# Nanobody design against Stage II sporulation protein AA

Target, Stage II sporulation protein AA (anti-sigma F factor antagonist) from Geodermatophilaceae: MDETTAPRAQGGTGQEHGTGGTTEVTTALEGDVATLTVTGELTEEARRPLVRTMTDLLLAEPGLRRVRLDTRAVSYVNSAGMAVLVQLQKLGQPRGVELVLVAPPAAVARPLQLSGLWLRFPVEE

Starting nanobody (VHH): QVQLVESGGGLVQAGGSLRLSCAASGFTISSALTWWYRQAPGKEREWVAAISSGGGNTWYADSVKGRFTISRDNAKNTVYLQMNSLKPEDTAVYYCNVLWIYGDGGFEDYWGQGTQVTVSA

Predicted starting complex, target first:
């Protein structure tokens, strides 16, 4: 089913190998705000479920104004996971959808602070 | 090199029709998600219509339901927005947006330059 022409060079690794991993994402929608609850680790493996969830919301919810990313149950974040958070923000921004971190634990907040990305994200308690 | 070229905008009287085109080059549009957005002067960009990569699903903003139709011609690598029963409040710059998502969740997000639609009373 992959007879498509991709827009960029495809020479990278990281071809899809299935959807397993340590990251789980659940969604709740209330008005124009969606809350995405992330459990486990924010690493490269989190990209697929988070980007997929975000794009499904963007397709189905034309009035969406805010995505609250609830990271209370996140135990680990590496540089790839932080890049995923930036990517989600970049998907929302031109579409008028603000990405907000909800009560990020030290496991999330500290890597963001050390990397210089902390101020990029609005935070809710 | 990837390009999206919108066309079909113009000046039309209320009650009239226009068909916007978004022609893609450098990638296969049928494997990407496509939206039409619009932006009137002094207002925020507004979601108008969307079509799934397989074309099996379409979505519309309430303000245009029953009047606008999004469609795709894969042979021409083009997405269309048929706009009927146009109203002055439809006046805006219309943008084609294409989102290509890879299996690992990486993505390419493309926006056209926009085409002006002006609906006179």
């Amino acid at each position: 089913m992959d007879e498509t022409t991709a827009p960029r060079a495809q020479g990278g690794t990281g071809q899809e190998h299935g959807t397993g991993g340590t990251t789980e994402v659940t969604t709740a929608l209330e008005g124009d705000v969606a809350t995405l609850t992330v459990t486990g680790e924010l690493t490269e493996e989190a990209r697929r479920p988070l980007v997929r969830t975000m794009t499904d919301l963007l397709l189905a919810e034309p009035g969406l104004r805010r995505v609250r990313l609830d990271t209370r149950a996140v135990s680990y974040v590496n540089s790839a996971g932080m890049a995923v958070l930036v990517q989600l923000q970049k998907l929302g921004q031109p579409r008028g959808v603000e990405l907000v971190l909800v009560a990020p634990p030290a496991a999330v907040a500290r890597p963001l602070q050390l990397s210089g990305l902390w101020l990029r994200f609005p935070v809710e308690e | 090199q990837v390009q999206l070229v919108e066309s079909g905008g113009g000046l039309v009287q209320a009650g009239g029709s226009l068909r916007l085109s978004c022609a893609a080059s450098g990638f296969t549009i049928s494997s990407a998600l496509t939206w039409w957005y619009r932006q009137a002067p002094g207002k925020e960009r507004e979601w108008v219509a969307a079509i799934s990569s397989g074309g099996g699903n379409t979505w519309y903003a309430d303000s245009v339901k029953g009047r606008f139709t999004i469609s795709r011609d894969n042979a021409k690598n083009t997405v269309y927005l048929q706009m009927n029963s146009l109203k002055p409040e439809d006046t805006a710059v219309y943008y084609c947006n294409v989102l290509w998502i890879y299996g690992d969740g990486g993505f390419e997000d493309y926006w056209g330059q926009g085409t002006q639609v002006t609906v006179s009373a």

The site lay on a helical face of the target, with nonpolar Val51, Leu58, Leu59 and Leu91, polar Thr55 and Gln87, and charged Glu44, Arg47 and Arg48. Adjoining loops contributed Pro62, Pro94 and Arg95. The starting nanobody met this surface with its CDRs and framework, and also touched the target's N-terminal segment from Thr4 to Pro7. Residues are numbered sequentially along each chain, not by an antibody scheme.

All structures and binding effects here came from computed models of the complex, not from measurements. Each step was compared with the parent sequence, meaning the best design up to that point.

## CDR1 and CDR3 along the helical face

The first step made Thr28→Leu in CDR1 and Gly103→Tyr in CDR3, and was predicted to be neutral. Binder Thr28 had hydrogen-bonded to the backbone of target Thr5, whereas leucine found no lasting partner in the shifted pose. Tyr103 kept the backbone hydrogen bond to target Arg48 and added packing against it. The loss and gain may have cancelled, and neither replacement was kept.

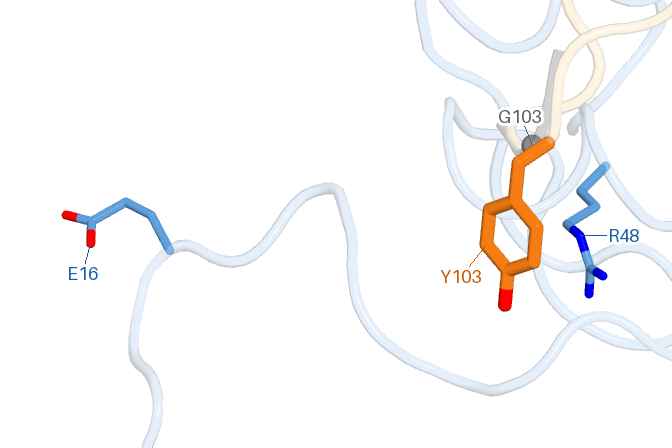
Gly103→Tyr near target Glu16 and Arg48, with the old side chain gray, the new one orange and target residues blue. Here and below, any dashes link polar atoms that lie close in one sampled model; the text goes by what most predictions agree on, which may be fewer bonds.

Gly26→Leu in CDR1, with Leu99→Arg and Asp109→Ala in CDR3, ranked far lower. Gly26 had only grazed the target, but Leu99 had rested on target Thr55 and Leu91, and Asp109 had formed a salt bridge with target Arg95. The variant could not be placed reliably. Putting a positive charge in a largely nonpolar patch and removing an arginine's acidic partner were both plausible causes.

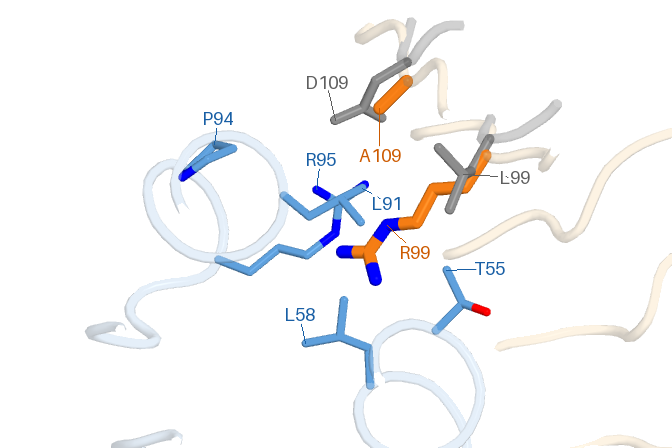
Leu99→Arg and Asp109→Ala laid onto the parent's pose, with target Thr55, Leu91 and Arg95.

Ser31→Leu in CDR1 and Ile101→Tyr in CDR3 were expected to hurt. Ser31 had brushed target Thr4, while Ile101 had packed against target Thr55. The binding mode became uncertain, so a poor fit of tyrosine in isoleucine's place was only a possibility.

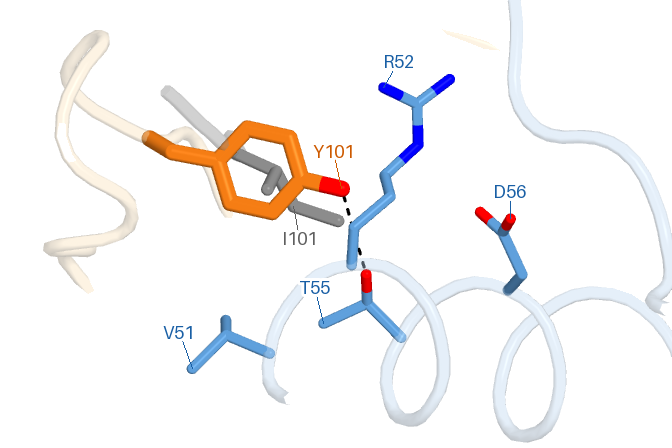
Ile101→Tyr beside target Val51, Arg52, Thr55 and Asp56.

Two CDR3 replacements, Gly105→Asn and Asp109→Ile, were predicted to weaken binding greatly. Gly105 had lain lightly against target Arg47, Arg48 and Val51, and isoleucine could not reproduce the salt bridge from Asp109 to target Arg95. With no dependable pose, the two effects could not be separated.

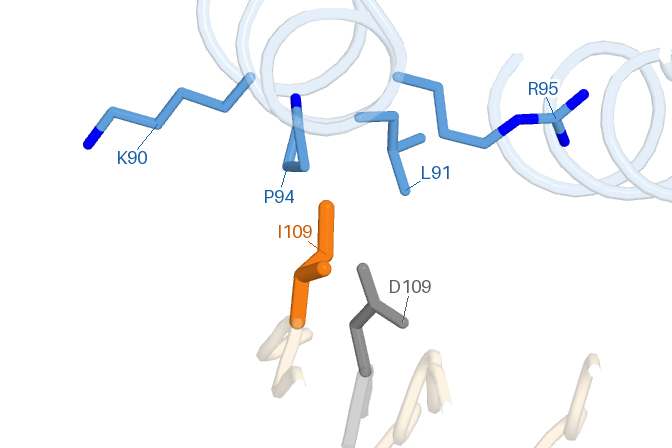
Asp109→Ile near target Lys90, Leu91, Pro94 and Arg95.

Leu33→Ala in CDR1 and Gly106→Phe in CDR3 ranked higher, and this variant became the parent sequence. Ala33 still touched target Leu59, while Phe106 packed against target Arg47, which glycine had hardly reached. An aromatic ring can lie along an arginine side chain, a plausible source of the gain, although Ala33 may have contributed. As the pose shifted, binder Phe107 lost target Val51, and binder Asp104 left the like-charged target Glu44 and paired with target Arg8.

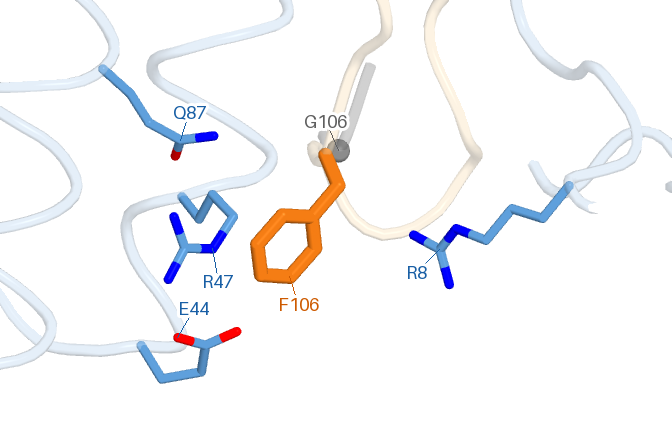
Gly106→Phe with target Arg8, Glu44, Arg47 and Gln87.

## The CDR3 tip and the target's N-terminal segment

Combining Gly26→Tyr in CDR1 with Tyr102→Lys and Asp104→Tyr in CDR3 was predicted to be strongly deleterious. Position 26 had no steady partner before or after. Binder Tyr102 had packed on target Ala6, Pro7 and Arg8, and lysine held none of them. Tyr104 gave up the Arg8 salt bridge for a faint touch on target Arg47. The pose moved, and the contacts from binder Gly103 to Arg48 and Phe106 to Arg47 disappeared, suggesting that the whole loop tip had been unseated.

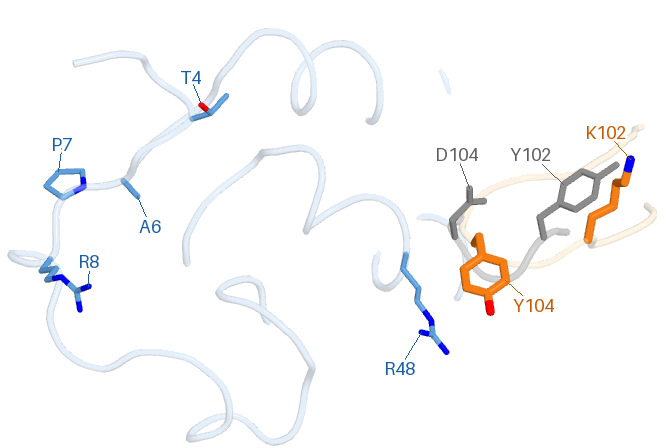
Tyr102→Lys and Asp104→Tyr with target Ala6, Pro7, Arg8 and Arg48.

Trp35→Thr in CDR1, with Tyr102→Glu and Asp104→Asn in CDR3, ranked far below the parent sequence. Trp35 had covered target Leu58 and Leu59, a nonpolar surface that small, polar threonine would cover poorly. The other replacements removed the ring and charge that had engaged target Ala6 to Arg8. No trustworthy pose emerged to show which mattered most.

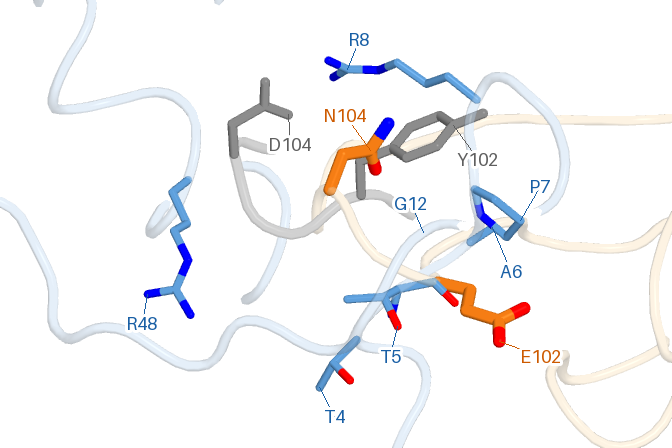
Tyr102→Glu and Asp104→Asn laid onto the parent's pose, near target Ala6, Pro7 and Arg8.

## CDR3 from Thr55 to Arg95

Leu99→Ile and Gly105→Leu, both in CDR3, were expected to hurt badly. Isoleucine preserved the hydrophobicity of Leu99 but branches closer to the backbone, which might have spoiled the fit against target Thr55 and Leu91. Leu105 added bulk where glycine had skimmed target Arg47, Arg48, Val51 and Gln87. The complex was too uncertain to test either explanation.

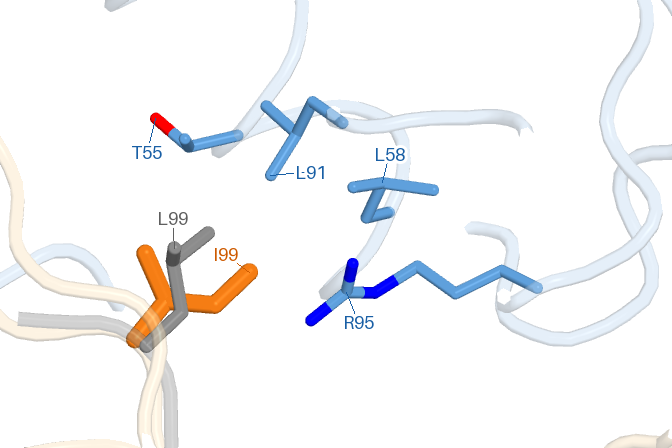
Leu99→Ile among target Thr55, Leu58, Leu91 and Arg95.

A large drop in rank followed Ile101→Met, Asp104→Ser and Asp109→Asn, all in CDR3. Methionine altered the side chain resting on target Thr55, and the other two removed the charges paired with target Arg8 and Arg95. Asparagine resembles aspartate in shape but cannot form a salt bridge. Lost charge pairing was thus a reasonable suspect, though the placement was unreliable.

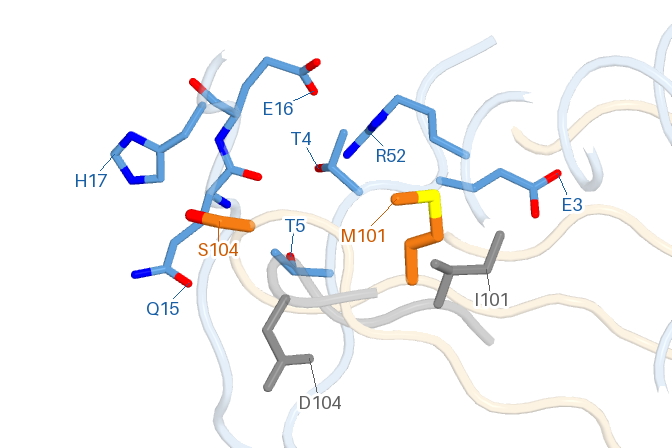
Ile101→Met and Asp104→Ser laid onto the parent's pose, with target Glu3, Thr4, Thr5 and Arg52 among the residues drawn.

Leu99→Arg with Gly105→Trp was predicted to weaken binding sharply, and gave no well-defined complex. These CDR3 replacements put a charge where leucine had met target Thr55 and Leu91, and a large ring system where glycine had lain near target Val51. Either could have disrupted the loop's fit.

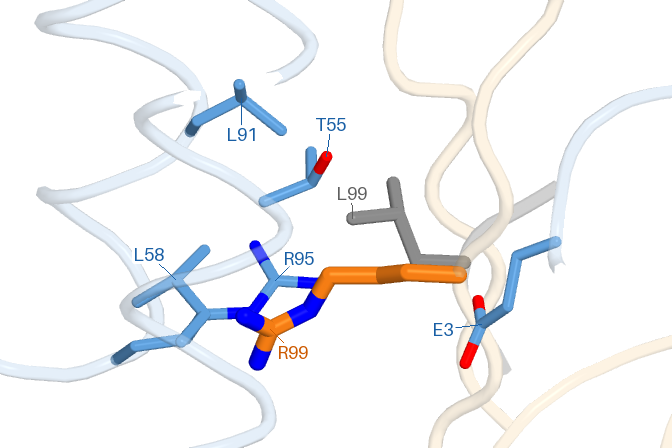
Leu99→Arg laid onto the parent's pose, with target Thr55, Leu58, Leu91 and Arg95.

## The rim at Arg8, Arg47 and Arg48

Ala32→Lys in CDR1 and Tyr102→Val in CDR3 ranked lower. Position 32 held no steady contact in either form, and valine lost the tyrosine's packing on target Ala6 to Arg8. In the shifted pose, binder Trp35, Trp47 and Ile101 gained target Pro62, Gly63 and Arg52, respectively. These apparently did not offset the losses, which included binder Trp59 on target Leu59 and the Gly103 hydrogen bond to target Arg48.

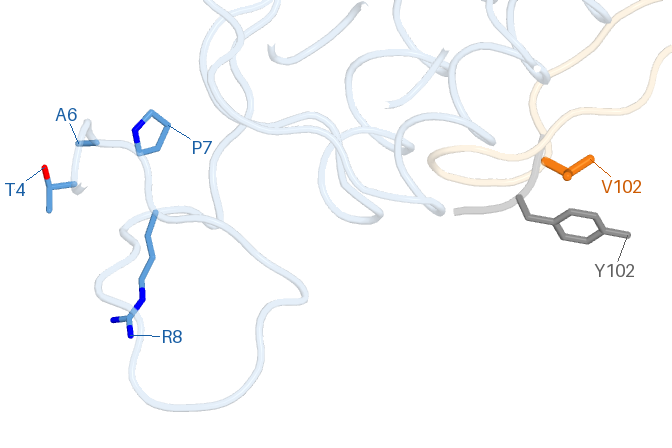
Tyr102→Val with target Thr4, Ala6, Pro7 and Arg8.

Ser53→Gly in CDR2 and Phe106→Leu in CDR3 left the rank essentially unchanged and were not kept. Position 53 stayed clear of the target. Leu106 still packed on target Arg47, suggesting that a nonpolar side chain there need not be aromatic. A pose shift brought binder Ile101 and Phe107 onto target Val51, but took binder Tyr102 off target Arg8 and returned Asp104 to target Glu44.

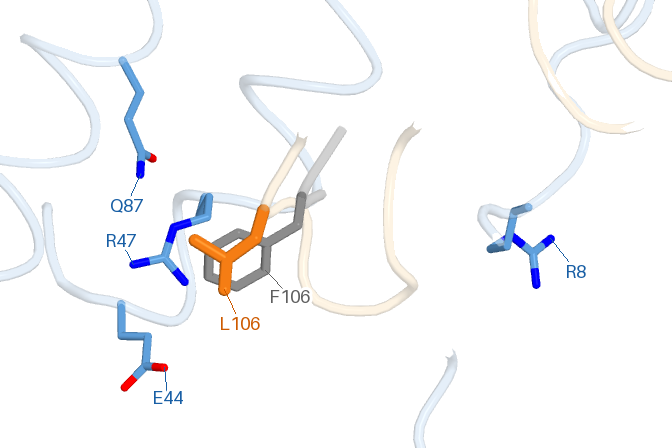
Phe106→Leu with target Arg8, Glu44, Arg47 and Gln87.

Phe27→Leu in CDR1, Asn57→Ser in CDR2 and Gly103→His in CDR3 were predicted to be beneficial, and all were carried forward. Positions 27 and 57 had no steady contacts before or after, and His103 kept the backbone hydrogen bond to target Arg48. The edited residues' contacts therefore did not explain the gain. Elsewhere, framework Trp47 acquired a hydrogen bond to the backbone of target Leu58, and binder Ile101 reached target Val51, so the benefit may have been indirect.

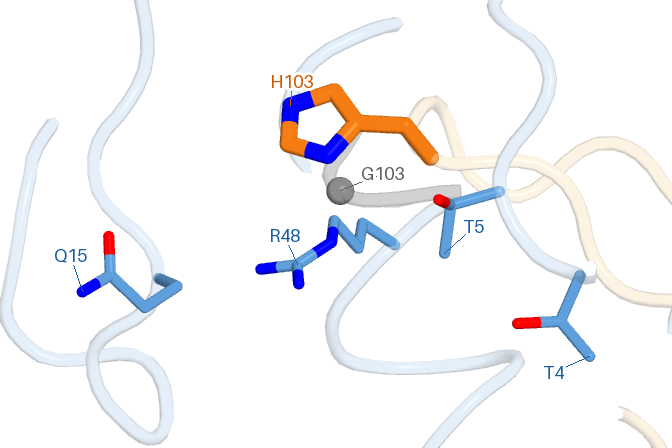
Gly103→His with target Thr4, Thr5, Gln15 and Arg48.

His103→Gly, Gly105→Thr and Phe106→Asp, all in CDR3, were predicted to weaken binding. In a different pose, Thr105 packed on target Arg47, Arg48 and Val51 and made a backbone hydrogen bond to target Gln87. However, position 103 lost its bond to Arg48, and Asp106 formed no lasting contact with Arg47 despite the opposite charge. A side chain could thus fit at 105, but here it accompanied a rearranged interface.

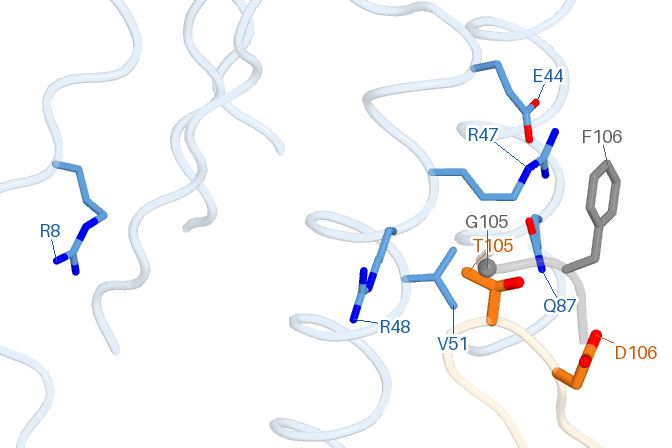
Gly105→Thr and Phe106→Asp with target Arg47, Arg48, Val51 and Gln87.

## CDR1 at Leu59 and the neighboring CDR3

Ala33→Gly in CDR1, with Tyr102→Ser and Phe106→Asp in CDR3, ranked much lower. The original side chains had packed on target Leu59, Ala6 and Arg47, respectively. Each replacement removed nonpolar surface, which may together explain why the variant had no convincing pose.

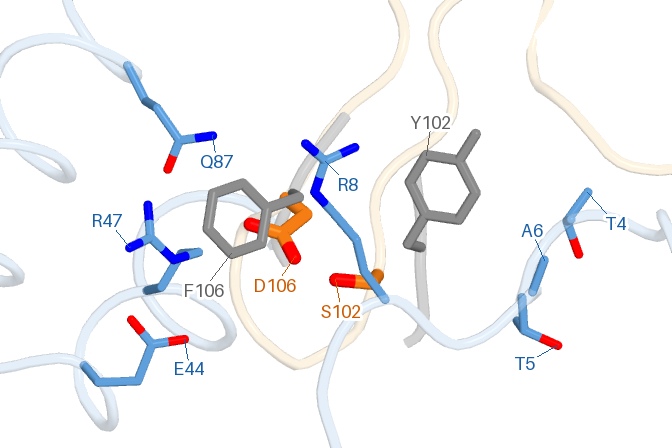
Tyr102→Ser and Phe106→Asp laid onto the parent's pose, with target Ala6, Arg8, Glu44 and Arg47.

Ala33→Tyr in CDR1 and Asn97→Ser in CDR3 were predicted to strengthen binding, and both were kept. Tyr33 retained target Leu59 and also reached target Thr55. Ser97 preserved the hydrogen bond to target Arg95, and in the shifted pose binder Trp35 packed on that arginine too. The ring's wider coverage and the room left by serine could both have helped.

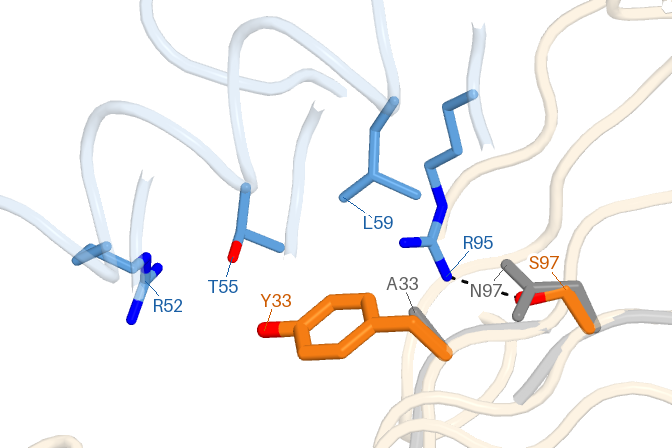
Ala33→Tyr and Asn97→Ser with the old binder laid onto the new pose, beside target Arg52, Thr55, Leu59 and Arg95.

## The interface as a whole

That variant was the best overall, ranking far above the start with a confidently predicted interface. Its net replacements were Phe27→Leu, Leu33→Tyr, Asn57→Ser, Asn97→Ser, Gly103→His and Gly106→Phe.

Best design: QVQLVESGGGLVQAGGSLRLSCAASGLTISSAYTWWYRQAPGKEREWVAAISSGGGSTWYADSVKGRFTISRDNAKNTVYLQMNSLKPEDTAVYYCSVLWIYHDGFFEDYWGQGTQVTVSA

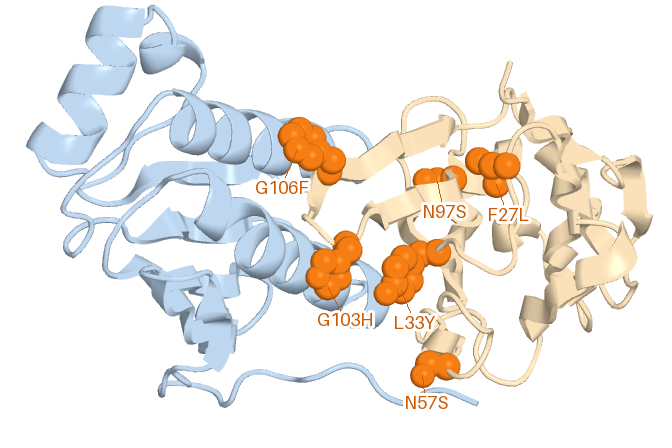
The whole final complex, with the target pale blue, the binder pale orange and side chains that differ from the start as orange spheres.

Every step combined replacements, so preferences at single positions remain inferences. The predictions favored aromatic and aliphatic cover across the helical face. Binder Tyr33, Trp35 and Trp59 covered target Leu59, with Trp35 and Trp47 hydrogen-bonding to the backbone of target Leu58. Binder Leu99, Ile101 and Phe107 shared the patch formed by target Val51, Thr55, Gln87 and Leu91.

At target Arg95, the models favored an acid at binder position 109, a small hydrogen-bonding residue at 97, and packing from Trp35, Tyr37 and Trp111. At the other edge, they favored phenylalanine or leucine at 106 against target Arg47, and a backbone hydrogen bond from 103 to target Arg48, which glycine, tyrosine and histidine could each supply.

The predictions argued against removing the charge at 109, putting aspartate at 106, or replacing Trp35, Leu99, Ile101 or Gly105, always in combination with other changes. Variants altering Tyr102 or Asp104 also ranked lower. The final interface did not explain this, since it had no steady contact with the target's N-terminal segment and left Asp104 near the like-charged target Glu44.